# Mutating a nanobody against a helix-turn-helix domain protein

The target is a helix-turn-helix domain protein from Planctomycetia.

Target sequence: MQNQARSNVLLVNAREAATMLAVSPRKLWAMTFEETPSLPYVRCGRLVRYSPNDLRRWIDVQRKGGDNDE

Starting nanobody, numbered sequentially along the chain: EVQLLESGGGLVQAGDSLRLSCAASGRTDDVFAMGWFRQAPGKEREFVAAIDLFGGSTYYADSVKGRFTISRDNAKNTVYLQMNSLKPEDTAIYYCAAQDANDFTVSYRPDEYDYWGQGTQVTVSS

Backbone model:
């Protein structure tokens, strides 16, 4: 298979994702289902899961501040 | 670390109404869902109703749809079960249960609920 040596964990549950982002579970829920831009997620049957790689990419899109503001 | 306290059970006649309450205390910020299960003599514990405390969606067993309504008071961490048009087959011990915020999906299965109350008896005579 591939090449992505950075992560052996493909998906995490909501509590793990909230911890990784340093937010409460309720805030994570809002970021996923109410706020824009939405936090990406995956449905595994009934379950809501998060890809750590998707979370990192989402953070990059949210990034504010830097040299371009000048 | 969540404590659940039920109230409102009792003895009523068929066709009557009752309202059950369940107050949650402790680390309630991590509770995703609260609901009700019931257990009749000689039977297994079965799902009745639940509410998603983050999004507000409600879920009901087919046997109670249209008769029972689950609701919440966000300010008091309290969930209510309004039981209308009660029937003798609704006789059971009713348990409040709470589900941690691991999956953001309300479960119908008792083994996926993390906290339980002590139960309150509801008896419906004909």
């Amino acid at each position: 298979m591939q090449n992505q040596a950075r992560s052996n964990v493909l998906l995490v549950n909501a509590r793990e994702a909230a911890t990784m982002l340093a937010v409460s579970p309720r805030k994570l829920w809002a970021m996923t289902f109410e706020e824009t831009p939405s936090l990406p997620y995956v449905r595994c049957g009934r379950l809501v899961r998060y890809s750590p790689n998707d979370l990192r990419r989402w953070i990059d899109v949210q990034r504010k501040g830097g040299d371009n503001d000048e | 670390e969540v404590q659940l306290l039920e109230s409102g059970g009792g003895l009523v006649q068929a066709g009557d109404s009752l309202r059950l309450s369940c107050a949650a205390s402790g680390r309630t910020d991590d509770v995703f869902a609260m609901g009700w299960f019931r257990q009749a003599p000689g039977k297994e514990r079965e799902f009745v109703a639940a509410i998603d405390l983050f999004g507000g969606s409600t879920y009901y067993a087919d046997s109670v749809k249209g008769r029972f309504t689950i609701s919440r008071d966000n300010a008091k961490n309290t969930v209510y079960l309004q039981m209308n048009s009660l029937k003798p087959e609704d006789t059971a011990i009713y348990y409040c249960a709470a589900q941690d915020a691991n999956d953001f999906t309300v479960s119908y299965r008792p083994d996926e609920y993390d906290y339980w109350g002590q139960g309150t008896q509801v008896t419906v005579s004909s």

All structures and outcomes here come from computational predictions of the interface, and none was measured.

## Step 1: F54N, N102S and F104T

These mutations made the modelled interface deteriorate sharply, leaving no reliable pose. The nanobody's Phe54, in CDR2, had rested on target Pro25, Arg26 and Trp29, while CDR3's Asn102 hydrogen-bonded to target Arg15. Its neighbour Phe104 had nestled among target Ala14, Leu28, Trp29, Phe33, Val48 and Tyr50. Small polar replacements probably could not cover such hydrophobic surfaces.

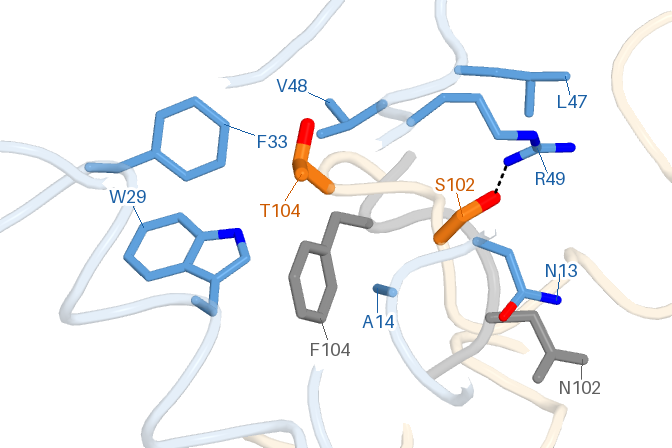
F104T and N102S near target Ala14, Trp29 and Val48, with old side chains gray, new ones orange and target residues blue. The close-ups each come from a single predicted structure, whose polar contacts are dashed; the text follows the consensus of the predictions, so the two can differ.

## Step 2: F32L, D52Y and F54V

With this set, the modelled interface deteriorated badly and could not be placed with confidence. The nanobody's Phe32 (CDR1) and Asp52 (CDR2) had only grazed target Trp29. Losing the broader contact of the Phe54 ring is a plausible cause, though it was not tested alone.

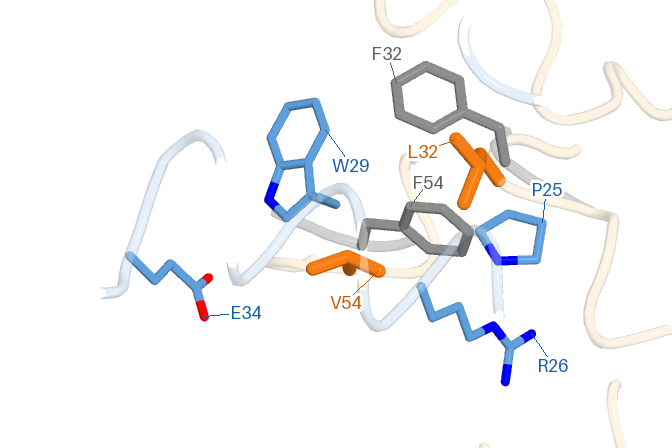
F54V and F32L beside target Pro25, Arg26 and Trp29.

## Step 3: F54Y and F104R

A large deterioration followed, again without a dependable pose. Tyrosine preserved the ring at nanobody position 54, so suspicion falls more on Arg104, which put a charge where phenylalanine had met nonpolar target side chains.

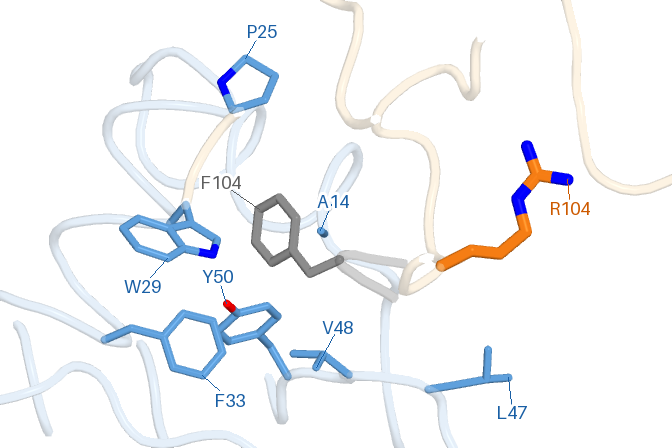
F104R laid onto the earlier design's pose, near target Trp29, Phe33 and Tyr50.

## Step 4: N102D, T105V and Y108L

The modelled interface held roughly level, and the starting design remained the current lead. In CDR3, Asp102 kept the backbone hydrogen bond to target Ala14 and formed a salt bridge with Arg15. Val105, lacking threonine's hydroxyl, gave up a hydrogen bond to the target's Arg46 backbone but lay against Arg46 and Leu47. Position 108 made no lasting contact either way. Gains and losses may have cancelled.

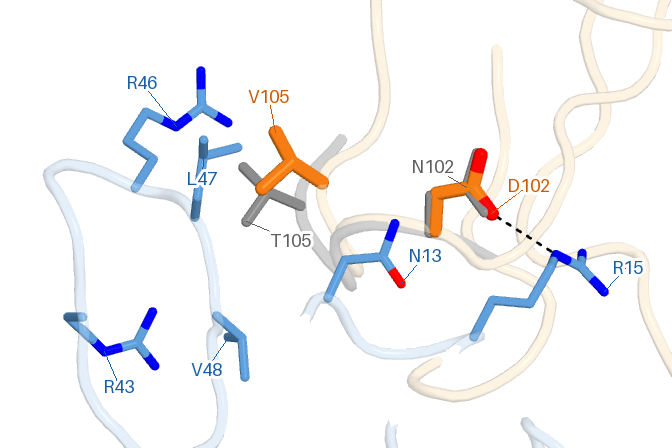
N102D and T105V with target Arg15, Arg46 and Leu47.

## Step 5: T105L and E112G

This pair left the modelled interface essentially unchanged and was not kept. Leu105 leaned on target Arg46 without threonine's hydrogen bond, and Gly112 dropped a faint contact with the same arginine. The nanobody's Phe104 also slipped off target Tyr50. The hydroxyl at 105 appeared dispensable.

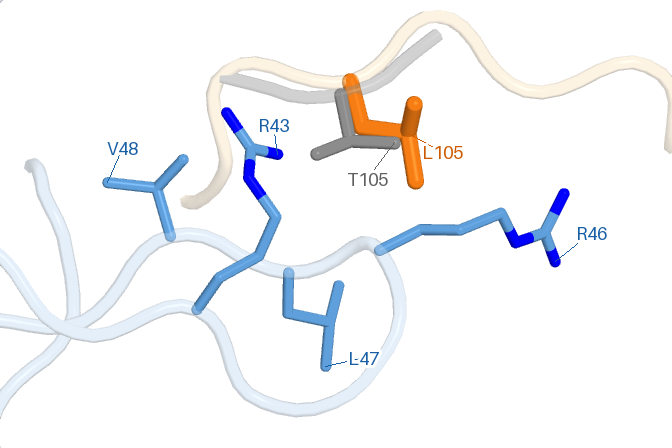
T105L beside target Arg46 and Leu47.

## Step 6: F32L, L53W and F104L

Here the modelled interface deteriorated severely, and no convincing pose emerged. The nanobody's Leu53 had hydrogen-bonded to target Arg26 through its backbone, an arrangement that bulky tryptophan might disturb. Leu104 stayed hydrophobic but may have been too small to replace the ring.

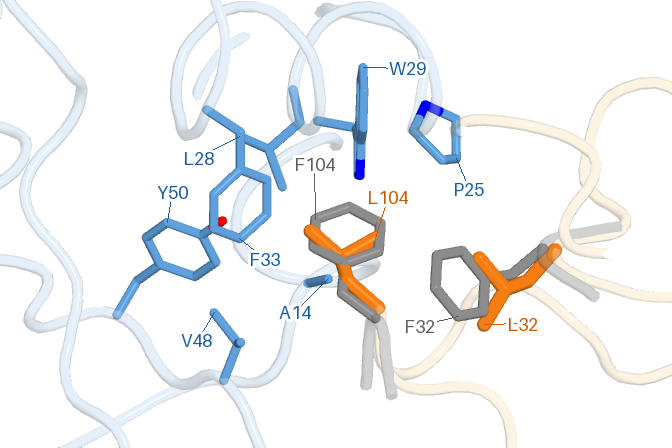
F104L and F32L near target Leu28, Trp29 and Phe33.

## Step 7: G55Y and N102T

The modelled interface deteriorated steeply, with the pose left uncertain. Gly55 in CDR2 had only brushed target Trp29, but glycine permits turns that larger residues resist. Threonine at 102 branches close to a stretch of backbone that had paired with target Ala14. Either could have been responsible.

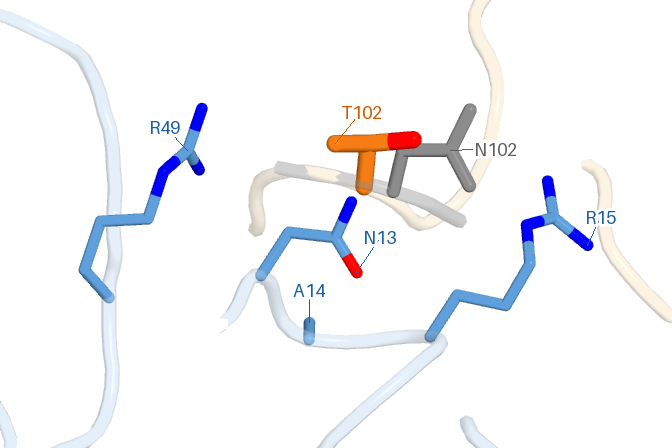
N102T next to target Asn13, Ala14 and Arg15.

## Step 8: N102E and F104M

These mutations caused a plain deterioration of the modelled interface. Glu102 kept the backbone bond to target Ala14 and lay along Asn13 and Arg15, but formed no salt bridge. Met104 reached target Pro25 while losing Leu28, Phe33 and Tyr50, suggesting that a flexible chain filled the site less well than a ring.

Elsewhere, the nanobody's Phe32 settled onto target Trp29, but Asp30 stopped packing against target Arg15 and Thr105 lost its hydrogen bond.

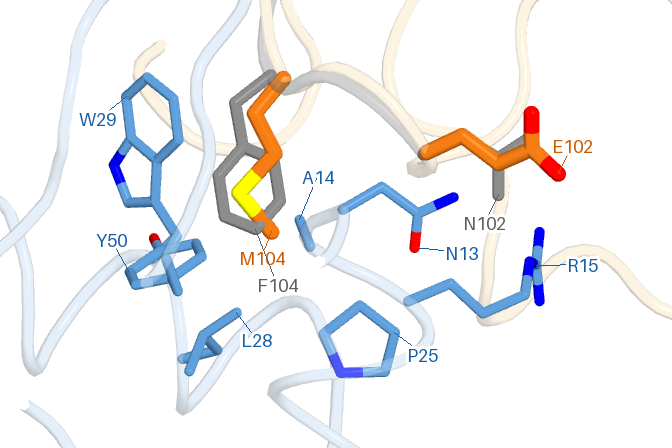
F104M and N102E with target Arg15, Trp29 and Tyr50.

## Step 9: F32M, F54L and T105E

The modelled interface deteriorated heavily, and no trustworthy pose remained. The nanobody lost both the Phe32 and Phe54 rings beside target Trp29. Glu105 might have complemented target Arg46, but any benefit was hidden by the overall loss.

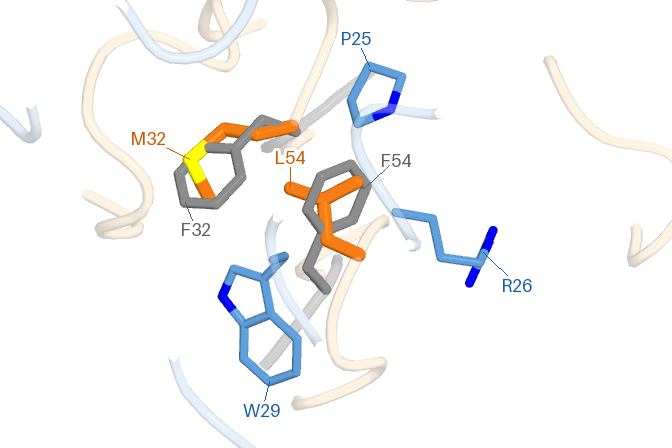
F54L and F32M near target Pro25, Arg26 and Trp29.

## Step 10: D52R, D100E and N102D

This combination improved the modelled interface and became the current lead. Arg52 lay against target Trp29, which aspartate had scarcely reached; arginine's flat, charged end suits an aromatic face. In CDR3, the longer Glu100 went from grazing target Arg15 to packing and forming a salt bridge with it, and Asp102 also paired with that charge.

The nanobody's Phe32 gained packing on target Trp29, while Asp30 lost its packing on Arg15. Since N102D had appeared in the neutral step 4, it cannot simply take the credit.

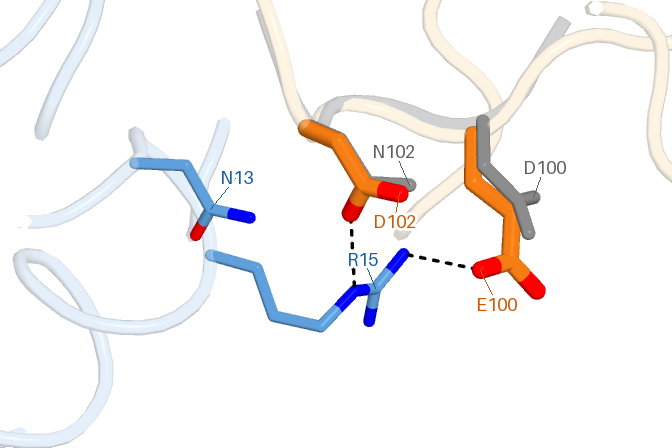
N102D and D100E beside target Asn13 and Arg15.

## Step 11: R52I, E100Q and D103Y

Against the new lead, the modelled interface deteriorated drastically and lacked a credible pose. The mutations removed the arginine facing target Trp29 and the charges pairing with target Arg15 and Arg49. Asp103, the partner of Arg49, had also touched target Leu47 and bonded backbone to backbone with Val48, so its replacement may have unsettled CDR3.

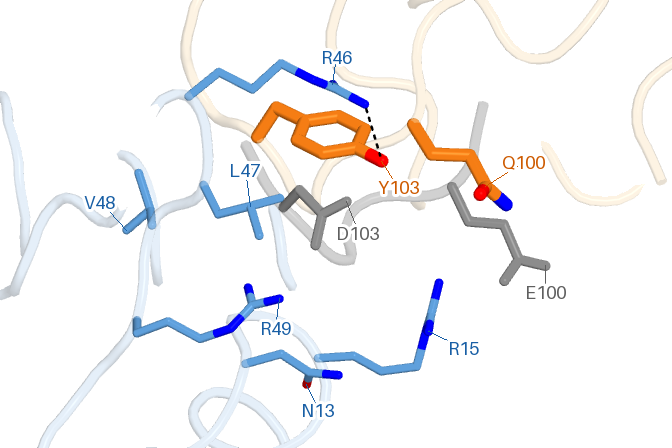
D103Y and E100Q near target Arg15, Leu47 and Arg49.

## Step 12: E100L and Y108L

The modelled interface improved, and both mutations entered the current lead. Leu100 gave up the salt bridge but still rested on target Arg15, and the nanobody's Asp30 regained its packing there. Leu108 shed a marginal contact with target Arg46.

Arginine has a hydrocarbon stem as well as a charged tip. With Asp102 already meeting the charge, covering the stem may have been more useful than another acid.

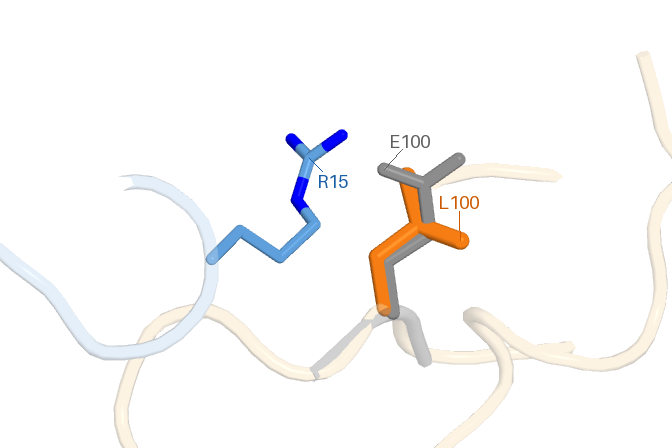
E100L against target Arg15.

## Step 13: D30E, R52K and F54Y

With these conservative swaps, the modelled interface deteriorated. Glu30 in CDR1 added a salt bridge to target Arg15 and contact with Pro25. Lys52 still lay on target Trp29, and Tyr54 kept its packing while hydrogen-bonding to the target's Arg26 backbone. The contacts do not explain the decline, a reminder that extra bonds need not mean a better design.

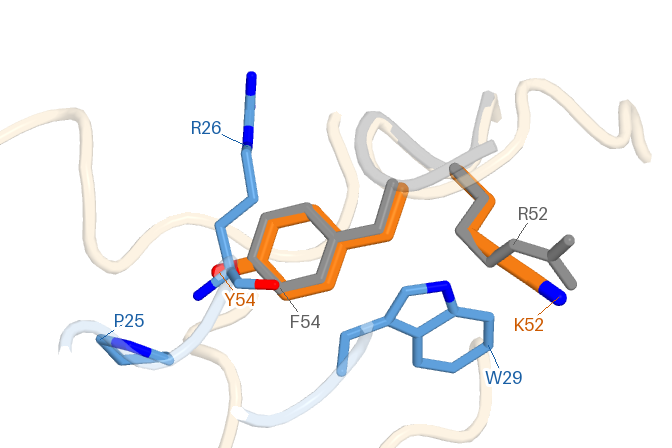
F54Y and R52K with target Pro25, Arg26 and Trp29.

## Step 14: V31A, F32L and F104M

The result was a major deterioration, with no well-defined pose. The nanobody's Val31 had made no consistent contact, but Phe32 and Phe104 both packed against target Trp29. Met104 had retained a pose in step 8, so removing both rings may have been too much.

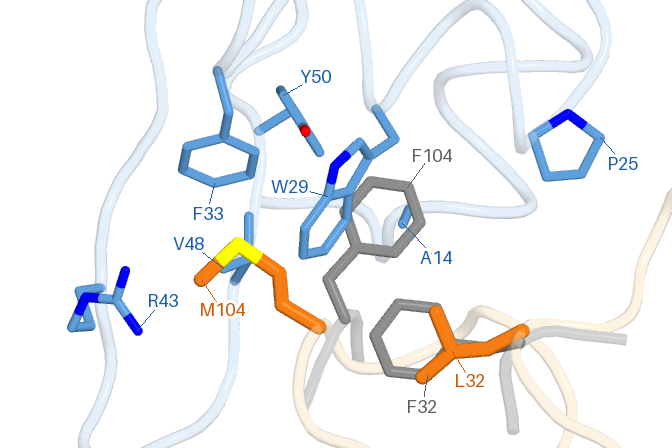
F104M and F32L near target Trp29, Val48 and Tyr50.

## Step 15: D29S, Q99E and T105V

An improvement in the modelled interface made this variant the current lead. Ser29 in CDR1 skimmed target Pro25 as aspartate had, and CDR3 position 99 still made no stable contact. Val105 kept the packing on target Arg46 without threonine's hydrogen bond. Nothing in these contacts accounts for the gain.

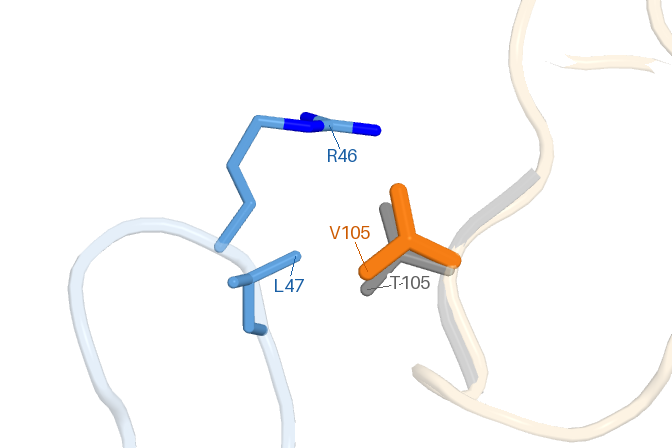
T105V beside target Arg46 and Leu47.

## Step 16: D30Y, D102N and D103T

The modelled interface deteriorated greatly. Asn102 and Thr103 kept their backbone bonds, but the salt bridge to target Arg15 became a hydrogen bond and the one to Arg49 vanished. Tyr30 reached target Pro25 as well as Arg15, while the nanobody's Leu100 came off Arg15. Stripping acids from an arginine-rich surface is the likely cost.

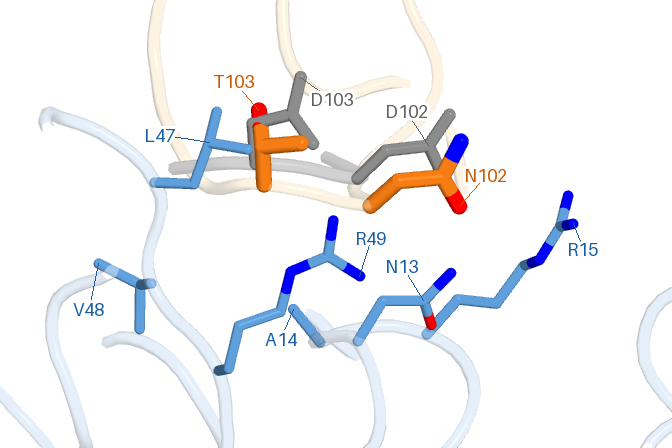
D102N and D103T with target Arg15, Val48 and Arg49.

## Step 17: R52K, G55N and D102N

This set also brought a large deterioration of the modelled interface. Lys52 and Asn55 only grazed target Trp29. Asn102 held the backbone bond to target Ala14 but lost Asn13 and Arg15, and the nanobody's Asp30 left Arg15 too. A new bond from the Phe54 backbone to target Arg26 evidently did not compensate.

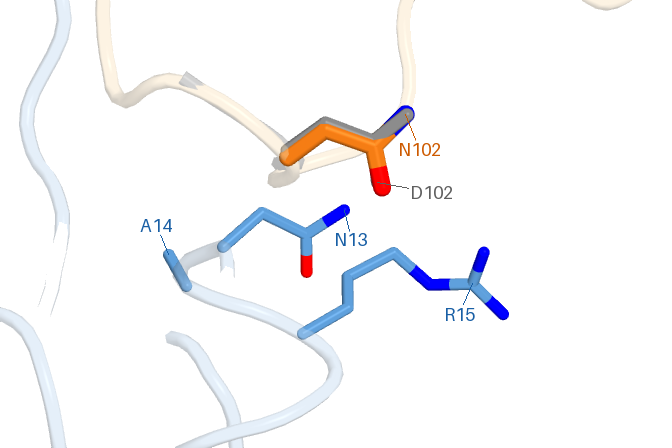
D102N near target Asn13, Ala14 and Arg15.

## Step 18: F54Y, L100Y and A101L

The modelled interface deteriorated dramatically, leaving the pose unresolved. Ala101 in CDR3 had sat against target Pro25 with its backbone bonded to that of Arg15, and Leu100 had covered the same arginine. Because Tyr54 had kept a pose in step 13, crowding by the larger CDR3 residues is a reasonable guess.

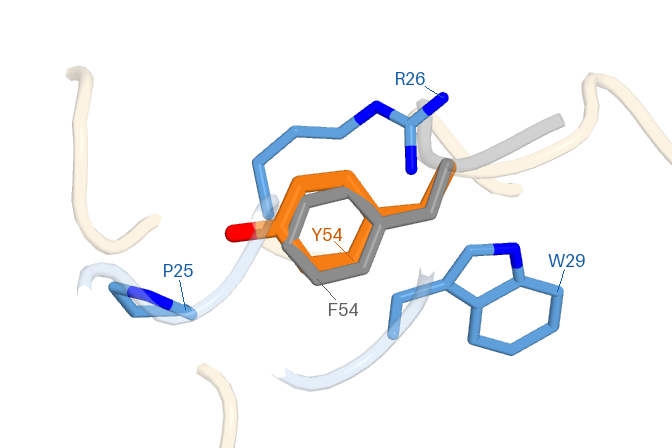
F54Y beside target Pro25, Arg26 and Trp29.

## Step 19: F104S and V105I

These mutations made the modelled interface deteriorate profoundly, with no reliable placement. Isoleucine was a modest change beside target Arg46, where leucine had been tolerated earlier. Ser104 is the likelier cause, since it could hardly fill the hydrophobic site around target Trp29 and Val48.

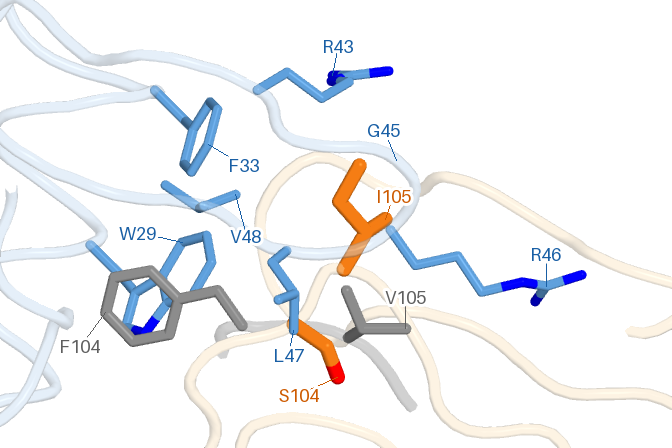
F104S and V105I near target Trp29, Arg46 and Val48.

## The final design

The best design came from step 15 and carried D29S, D52R, Q99E, D100L, N102D, T105V and Y108L. Its modelled interface was confidently predicted and much improved over the start.

Final sequence: EVQLLESGGGLVQAGDSLRLSCAASGRTSDVFAMGWFRQAPGKEREFVAAIRLFGGSTYYADSVKGRFTISRDNAKNTVYLQMNSLKPEDTAIYYCAAELADDFVVSLRPDEYDYWGQGTQVTVSS

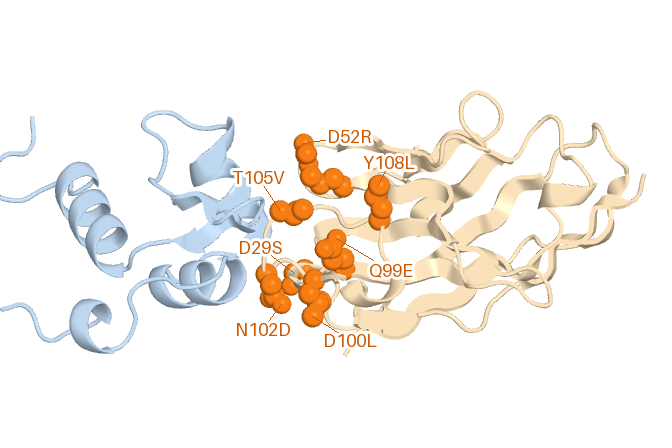
The final complex, with the target pale blue, the nanobody pale orange and side chains that differ from the start as orange spheres.

## What this target wants from a binder

The predictions favor hydrophobic cover around the target's helical Trp29. Binder Phe104 filled the site formed by Ala14, Leu28, Trp29, Val48 and Tyr50, while Phe54 covered Pro25, Arg26 and Trp29. Phe32 and Arg52 added packing on that tryptophan. Every variant replacing one of these phenylalanines fared worse, although always alongside other mutations.

They also favor well-placed acids in CDR3. Binder Asp102 and Asp103 paired with target Arg15 and Arg49, while their backbones bonded to Ala14 and Val48. Binder Asp30 and Leu100 packed against Arg15, and the small Ala101 fitted beside Pro25. Position 105, against target Arg46, accepted threonine, valine or leucine.

The modelled results argue against losing the aromatic rings, neutralizing the acids at 102 and 103, swapping Arg52 for lysine, or enlarging Gly55 and Ala101. Close packing with a few well-positioned charges appeared to matter more than accumulating polar bonds.